A phenylalanine on a target loop lay at the centre of this site, with several side chains of the starting binder gathered around it. The target was a GAF domain-containing protein from Pseudomonadota, possibly a single domain of it, and the binder was a helical minibinder of 70 residues.

Target sequence: MTDLNKVLGAYERGSSATLDAFGEACQSVFAPRLMTVFAWNSESDLCTRIWSNRPNSYPVPAEKKMGPTEWGACVLHAGEPWYGLDEAAIRKAFFDHEKILALGCGACLSAAIKWDGQIIGAVSVLDVEGAYVPTDADRLERMVAALVPVLLARR

Starting binder: MDKEEVYKELDKVYDALSDEEKLKVFEIGIEDKEEAMDWFYENIVKENPDLTKEESAEYFLNQLAGGLQL

Here is the predicted structure of the unmutated complex.
Amino acid sequence: MTDLNKVLGAYERGSSATLDAFGEACQSVFAPRLMTVFAWNSESDLCTRIWSNRPNSYPVPAEKKMGPTEWGACVLHAGEPWYGLDEAAIRKAFFDHEKILALGCGACLSAAIKWDGQIIGAVSVLDVEGAYVPTDADRLERMVAALVPVLLARR
Amino acid sequence: MDKEEVYKELDKVYDALSDEEKLKVFEIGIEDKEEAMDWFYENIVKENPDLTKEESAEYFLNQLAGGLQL
């Protein structure tokens, strides 16, 4: 709760400071080995990574179309939290699963950033296999709402 | 569209990459063309039977362009 207050307090310093404060808040809660934030334009299907705790492996900025992925159907179209709790789930869900596994990750939680009935971005946190249970995704989902101003400022 | 037709289109996309682009595909852990095509077919094409081969090729190129699912 105090870390979320630091995110809100960063709004006066703009998007970069808010993203960094959000990264610190998620570090306190999840201690993820890999964490990313991307914006999504539902009309073009364009995803733009805007924050990463591993910029050498997952640099910012980076852009691509999501396409019809199982992850995208869940998070971007249905607006539901997604979780892959073991390495088999990572291998199935992610094209770059060998890179993810090489970072020591074998579990992932993802949540949509929602505003005015629209999904405008997503956050993912990844850690070792066994690090998460499905209810951890509910906590992430509540936290990502603090990033709505950052995503709206890009529009 | 059958598996062989899909692989033919994915093969064209992969072979059109520059040497530099192919090195980037290896850097994300995909060591050969068949591995990349197999993953894409199993996880995208099979799950989306309404994709045209042109759409499949476009999405394959997008996956190769930097592994931006995250």

That residue, target Phe95, was flanked by Phe94 and Asp96, and the site also included basic Arg49, Lys64 and Lys99. All structures and binding outcomes here were predictions, with no experimental measurements behind them. Every substitution was made in the binder, whose starting sequence served as the first working design.

## Mutant 1

Tryptophan 39 and leucine 70 were both changed to valine. Trp39, in helix 3, had hydrogen-bonded to the target's Arg91 backbone and lain against Phe94, Phe95 and His97. Terminal Leu70 had nestled among target Tyr58, Phe94, Ile100 and Leu126.

Predicted binding was reduced, and no reliable pose emerged. Valine was probably too short for one or both hydrophobic patches.

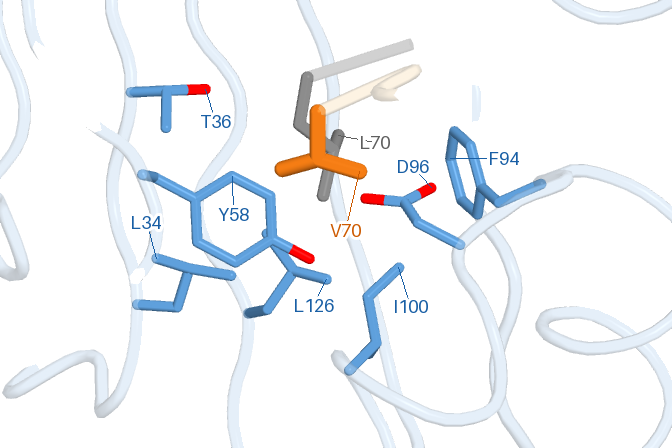
Leucine 70 to valine near target Tyr58, Phe94 and Leu126, with the old side chain gray, the new one orange and target residues blue. Dashes in these pictures mark polar contacts in a single prediction; the text counts only contacts that most of the models share.

## Mutant 2

Helix 4 received phenylalanine 60 to isoleucine and glutamine 63 to phenylalanine. Gln63 had rested on target Phe95, which Phe60 only grazed.

The mutant scored far below the working design and could not be placed with confidence, leaving no contacts to explain the loss.

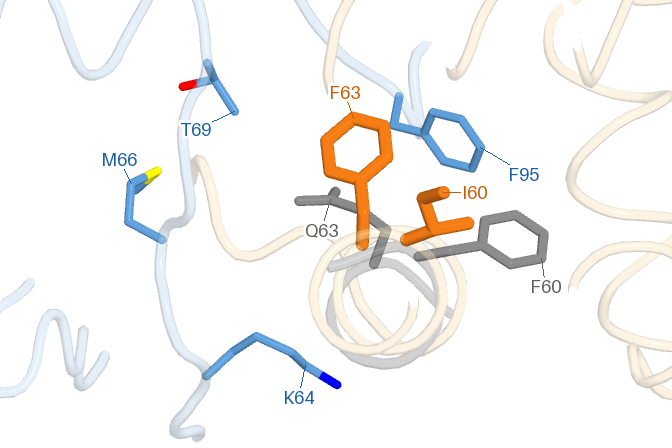
Glutamine 63 to phenylalanine and phenylalanine 60 to isoleucine, near target Lys64 and Phe95.

## Mutant 3

Asparagine 43 to tryptophan was paired with asparagine 48 to threonine. Asn43 had brushed target Lys92, while loop residue Asn48 hydrogen-bonded to the backbone of target Pro68.

This pair was predicted to bind far worse, and its placement was uncertain. Threonine may have fallen short of that backbone, or tryptophan may have crowded the rim.

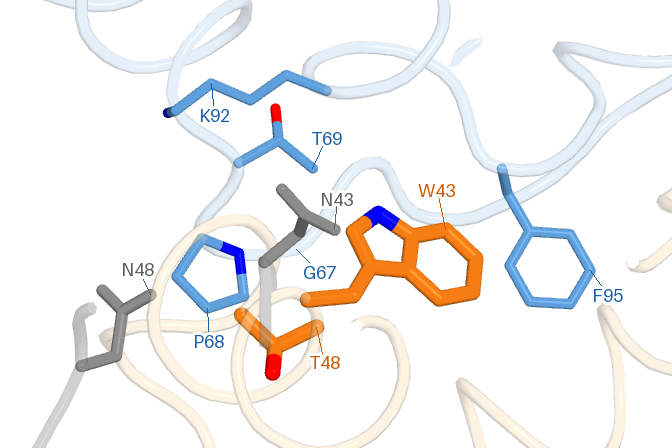
Asparagine 48 to threonine and asparagine 43 to tryptophan, laid onto the earlier pose near target Pro68 and Lys92.

## Mutant 4

The substitutions were asparagine 43 to glutamine, at the fringe of target Lys92, and glutamine 63 to tryptophan, against target Phe95.

Together they were expected to hurt binding. Trp63 still met Phe95, but the binder shifted: its Ile30 moved from target Phe95 to Pro68, and its Trp39 lost target Arg91 and Phe94. Making room for the new indole may have forced the move.

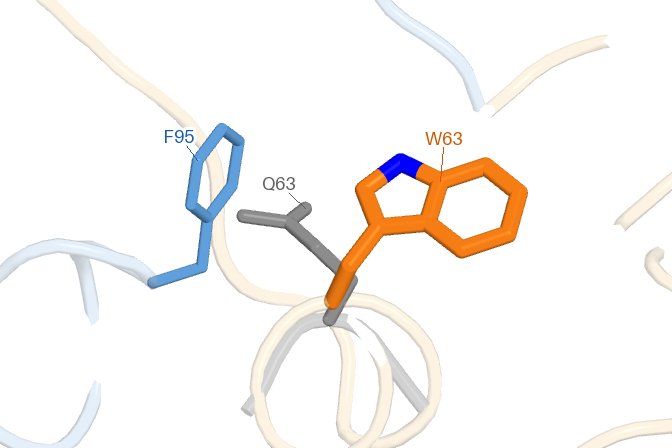
Glutamine 63 to tryptophan beside target Phe95, with the old binder laid onto the new pose.

## Mutant 5

Alanine 36 to isoleucine, in helix 3, came with glycine 67 to tyrosine, in the C-terminal tail. Ala36 had skimmed target Phe95, and Gly67 target Arg49, Lys64 and Asp96.

The combination was predicted to weaken binding. Both new side chains reached Phe95, but the pose moved, separating binder Ile30 from that ring and breaking binder Glu58's salt bridge to target Lys65. The added bulk seemed to displace existing contacts.

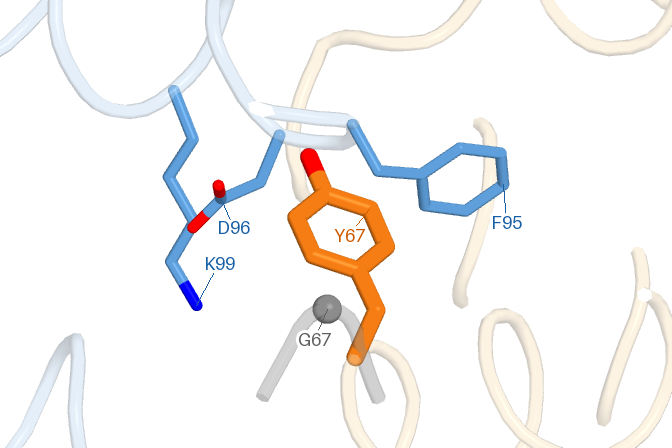
Glycine 67 to tyrosine near target Phe95, Asp96 and Lys99.

## Mutant 6

This mutant combined isoleucine 28 to asparagine, serine 56 to alanine and leucine 68 to phenylalanine. Ile28, in helix 2, had touched target Phe95, Asp96 and Lys99, and Leu68 target Lys64. Ser56 had no lasting partner.

Predicted binding was greatly improved, and all three entered the working design. Asn28 hydrogen-bonded to target Lys99. Phe68 spread across target Phe38, Arg49, Glu63 and Lys64, its backbone bonding to the last. The broader ring and a polar partner for Lys99 were plausible causes, though their shares could not be separated.

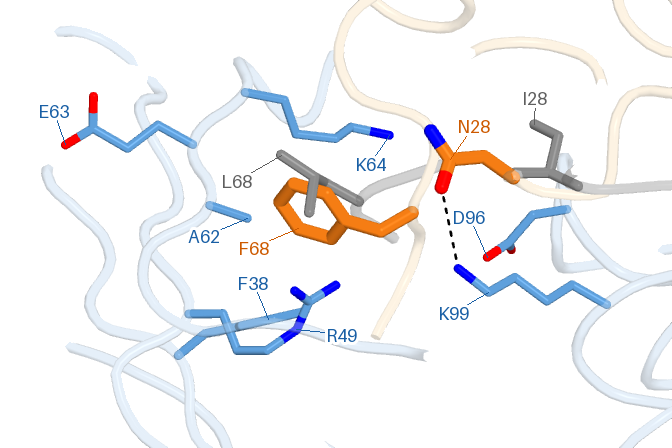
Leucine 68 to phenylalanine and isoleucine 28 to asparagine, near target Phe38, Arg49, Lys64 and Lys99.

## Mutant 7

Asparagine 43 to glycine accompanied glutamine 69 to phenylalanine. Asn43 had scarcely reached target Lys92, whereas Gln69 lay along target Phe94, Phe95 and Asp96.

The result scored far below the working design, without a dependable pose. Glycine may have loosened helix 3, or a ring at 69 may have suited its charged surroundings poorly.

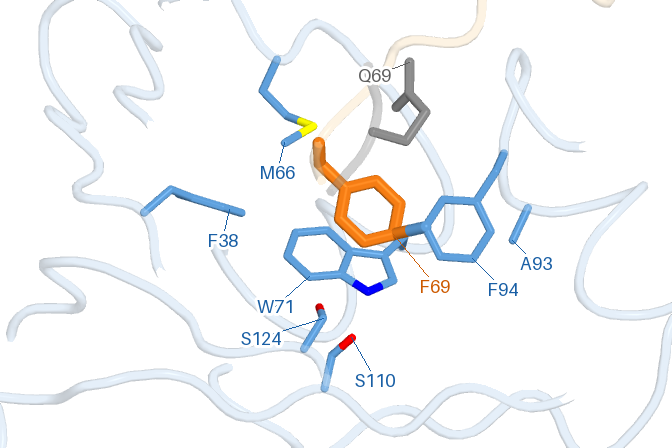
Glutamine 69 to phenylalanine with target Phe38, Met66 and Phe94.

## Mutant 8

Tryptophan 39 was changed to isoleucine and asparagine 48 to tryptophan. Trp39 had covered target Phe94 and Phe95 and bonded to the Arg91 and Lys92 backbone, while Asn48 held the target's Pro68 backbone.

Predicted binding was sharply reduced, and the model settled on no trustworthy arrangement. Lost hydrogen bonds were a likely cause, since isoleucine has no side-chain donor and tryptophan cannot mimic a compact amide.

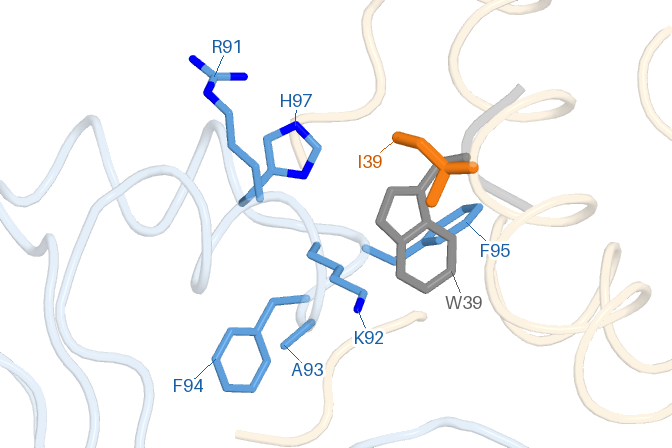
Tryptophan 39 to isoleucine near target Arg91, Phe94 and Phe95.

## Mutant 9

The tail took glycine 67 to lysine, glutamine 69 to serine and leucine 70 to isoleucine. On the target, Gly67 had grazed Asp96, Gln69 had lined Phe94 through Asp96, and Leu70 had met Phe94, Ile100 and Leu126.

This tail was predicted to bind much worse. Lys67 reached target Glu63 and Ile70 touched a wider patch, but Ser69 kept only target Asp96, and binder Phe60 left Phe95. Poorer coverage of the target's aromatic loop may have outweighed the gains.

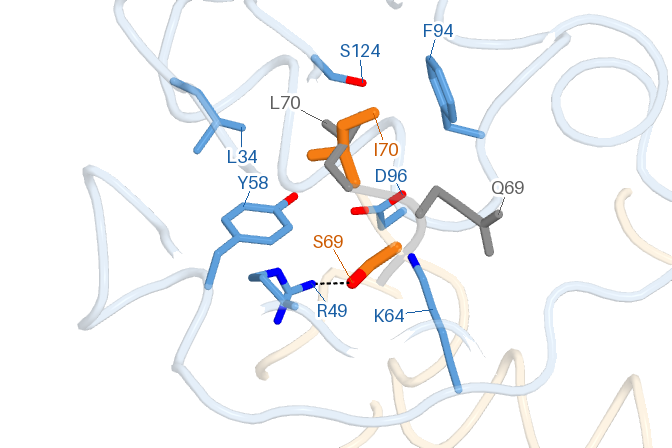
Leucine 70 to isoleucine and glutamine 69 to serine, near target Tyr58, Phe94 and Asp96.

## Mutant 10

Leucine 64 to phenylalanine was joined by leucine 70 to histidine. Leu64 had leaned on target Phe95, and Leu70 on target Phe94, Ile100 and Leu126.

The pair was expected to hurt considerably. Both positions kept those partners, but binder Phe60 lost Phe95 and binder Gln63 lost its hydrogen bond to target Lys64. Crowding at 64, or polar histidine in a greasy patch, could have been responsible.

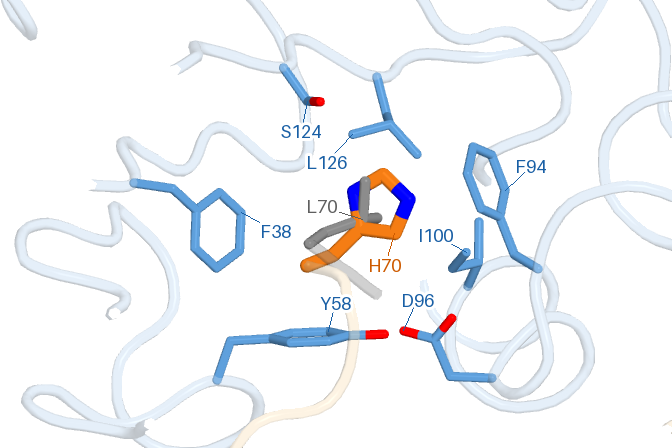
Leucine 70 to histidine among target Tyr58, Phe94, Ile100 and Leu126.

## Mutant 11

Asparagine 28 to aspartate was combined with glycine 67 to lysine and glutamine 69 to serine. Asn28 had bonded to target Lys99, Gly67 had skimmed target Asp96, and Gln69 had followed the target's aromatic loop.

The mutant scored below the working design. Yet Asp28 formed a salt bridge with Lys99 and Ser69 hydrogen-bonded to Asp96, while Lys67 made only glancing contact. Ser69 no longer reached target Phe95, but the contacts gave no clear explanation.

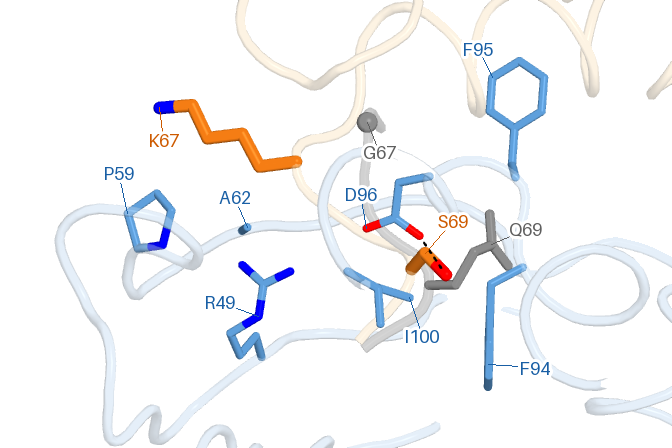
Glutamine 69 to serine and glycine 67 to lysine, near target Arg49, Phe94 and Asp96.

## Mutant 12

Here the substitutions were glycine 29 to glutamate, phenylalanine 68 to lysine and glutamine 69 to aspartate. Gly29 had hovered by target Asp96, Glu98 and Lys99. Phe68 had covered the target strands around Phe38, and Gln69 the aromatic loop.

Predicted binding was reduced. Glu29 touched Lys99 and Asp69 paired with target Lys64, but Lys68 left the Phe38 patch and also approached Lys99. Losing the ring and bringing positive charges together probably outweighed the new salt bridge.

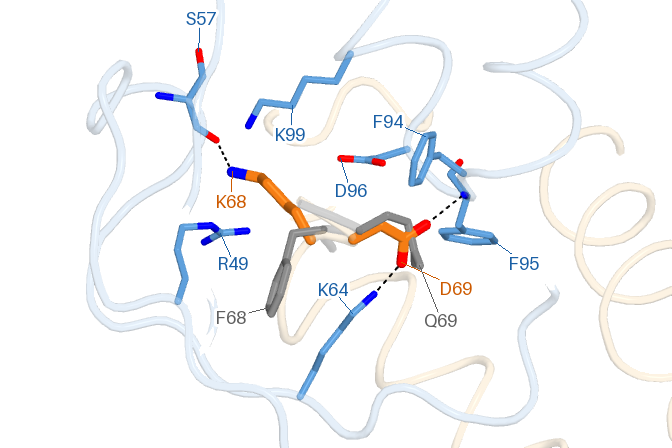
Phenylalanine 68 to lysine and glutamine 69 to aspartate, near target Arg49, Lys64 and Lys99.

## Mutant 13

Asparagine 28 went to histidine, and both tryptophan 39 and phenylalanine 68 to tyrosine. Their target partners had included Lys99, the aromatic loop and Phe38, respectively.

The trio was predicted to weaken binding. His28 lost the hydrogen bond, Tyr39 bonded to the target's Lys92 and Phe94 backbone, and Tyr68 moved to target Tyr58, Asp96 and Lys99. Keeping aromatic rings was apparently not enough to preserve the fit.

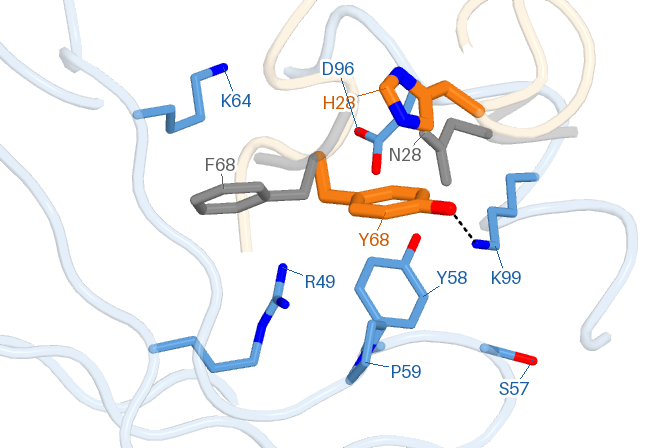
Phenylalanine 68 to tyrosine and asparagine 28 to histidine, near target Tyr58, Asp96 and Lys99.

## Mutant 14

Glutamine 63 to alanine, glycine 66 to serine and leucine 70 to alanine came together. Gln63 had hydrogen-bonded to target Lys64 and the Met66 backbone, Gly66 had brushed target Glu63 and Lys64, and Leu70 had occupied its hydrophobic patch.

Predicted binding was essentially unchanged, and the working design stayed. Ala63 retained target Phe95, Ser66 met Lys64, and Ala70 kept target Phe94, Leu126 and a backbone bond to Thr36. Small residues seemed able to preserve the essential contacts.

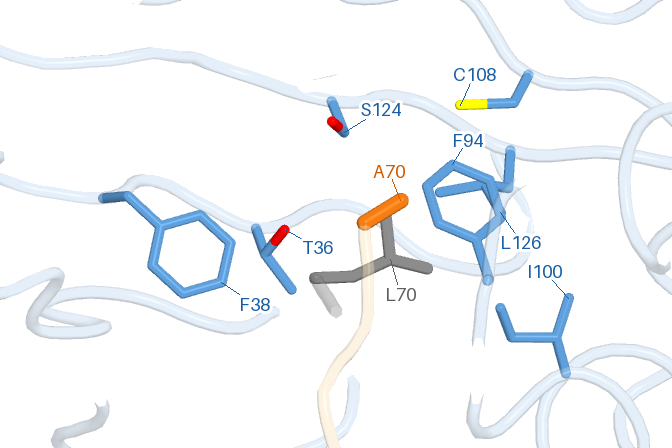
Leucine 70 to alanine near target Thr36, Phe94 and Leu126.

## Mutant 15

Asparagine 28, hydrogen-bonded to target Lys99, was changed to alanine, and phenylalanine 68, lying over target Phe38 and Arg49, to valine.

The mutant was predicted to bind far worse and had no credible pose. Removing the amide and the ring suggested, as mutant 6 had, that at least one mattered.

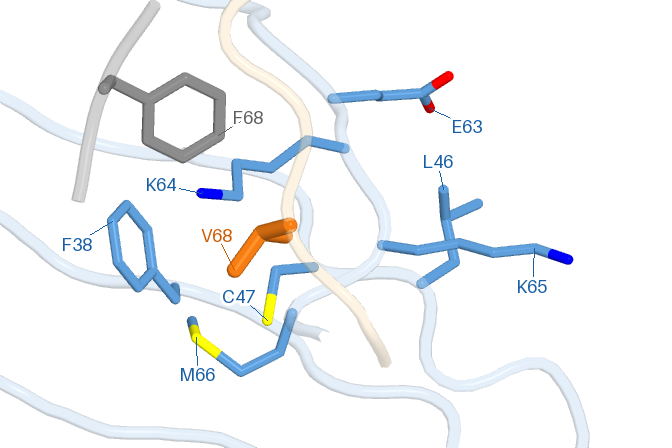
Phenylalanine 68 to valine, laid onto the earlier pose near target Phe38, Glu63 and Lys64.

## Mutant 16

Glutamine 63 and glutamine 69 were each changed to aspartate. Gln63 had bonded to target Lys64 and Met66 beside Phe95, and Gln69 had run along target Phe94 through Asp96.

The pair scored above the working design and was carried forward. Both aspartates formed salt bridges with Lys64, and Asp69 also hydrogen-bonded to the Phe95 backbone. These attractions probably outweighed repulsion between binder Asp69 and target Asp96.

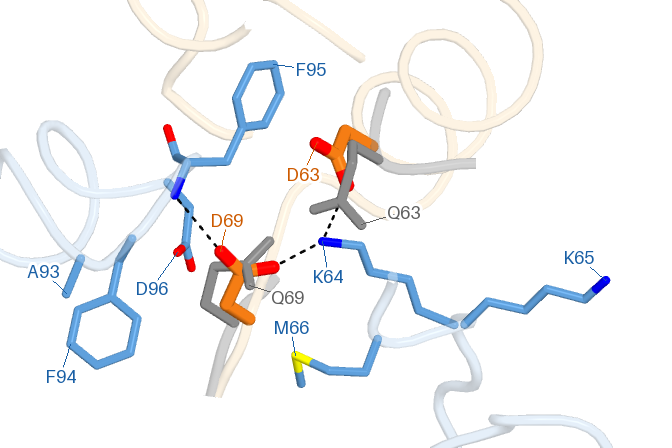
Glutamines 63 and 69 to aspartate, near target Lys64, Phe95 and Asp96.

## Mutant 17

Aspartate 63 to alanine was paired with glycine 67 to lysine. Asp63 had bridged to target Lys64 and touched Phe95, while Gly67 only just reached target Asp96.

Predicted binding was improved, and this became the working design. Ala63 stayed on Phe95, Lys67 lay against Lys64 and made a backbone-to-backbone hydrogen bond with target Lys65, and binder Gly66's backbone bonded to Lys64. Lys67 had also appeared in two lower-scoring mutants, so any benefit likely depended on its neighbours and the tail's shape.

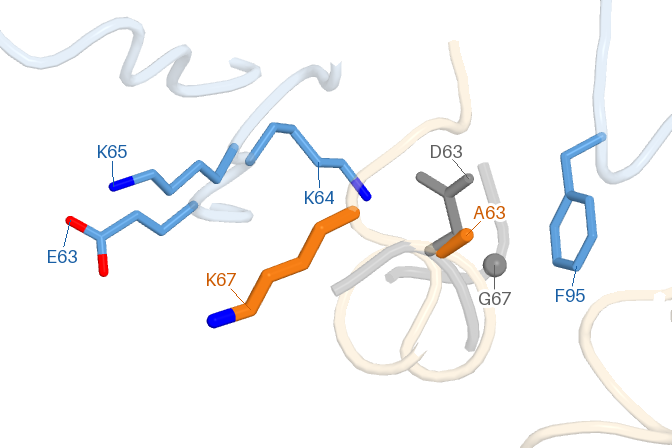
Glycine 67 to lysine and aspartate 63 to alanine near target Lys64, Lys65 and Phe95, with the old binder laid onto the new pose.

## What the predictions favored

Mutant 17 was the best design, predicted to bind far better than the start, with a confidently modelled interface. It carried Asn28, Ala56, Ala63, Lys67, Phe68 and Asp69.

Final binder: MDKEEVYKELDKVYDALSDEEKLKVFENGIEDKEEAMDWFYENIVKENPDLTKEEAAEYFLNALAGKFDL

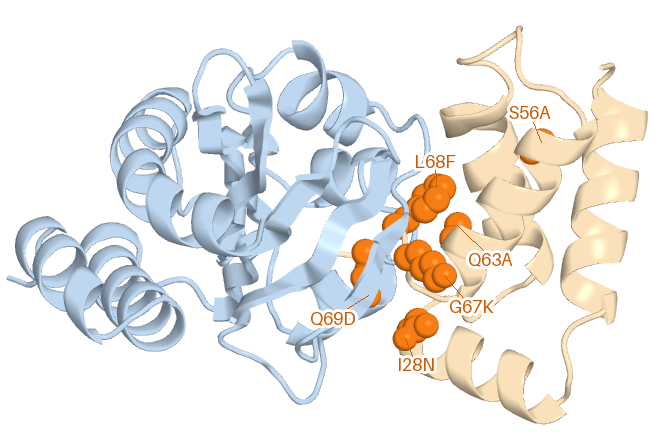
The final complex, with the target pale blue, the binder pale orange and side chains that differ from the start as orange spheres.

The predictions favored a hydrophobic collar around target Phe95, formed by binder Ile30, Ala36, Trp39, Phe60, Ala63 and Leu64. Tryptophan at 39 and asparagine at 48 supplied hydrogen bonds to the target backbone, and every mutant replacing either scored lower. Asparagine was favored at 28, although its bond to target Lys99 was absent from the final model.

In the tail, the favored features were backbone bonding at 66 and 67, phenylalanine at 68, aspartate at 69 and leucine at 70, where alanine was also tolerated. In the final model, binder Phe68 had moved onto target Met66, Gly67, Thr69 and Phe95, while binder Asp69 bridged target Arg49, Lys64 and Lys99.

Because substitutions always came in groups, these preferences remained inferences. The predictions disfavored combinations that put large rings at 63, 64 or 67, replaced Phe68, put serine or phenylalanine at 69, or placed histidine or a beta-branched residue at 70.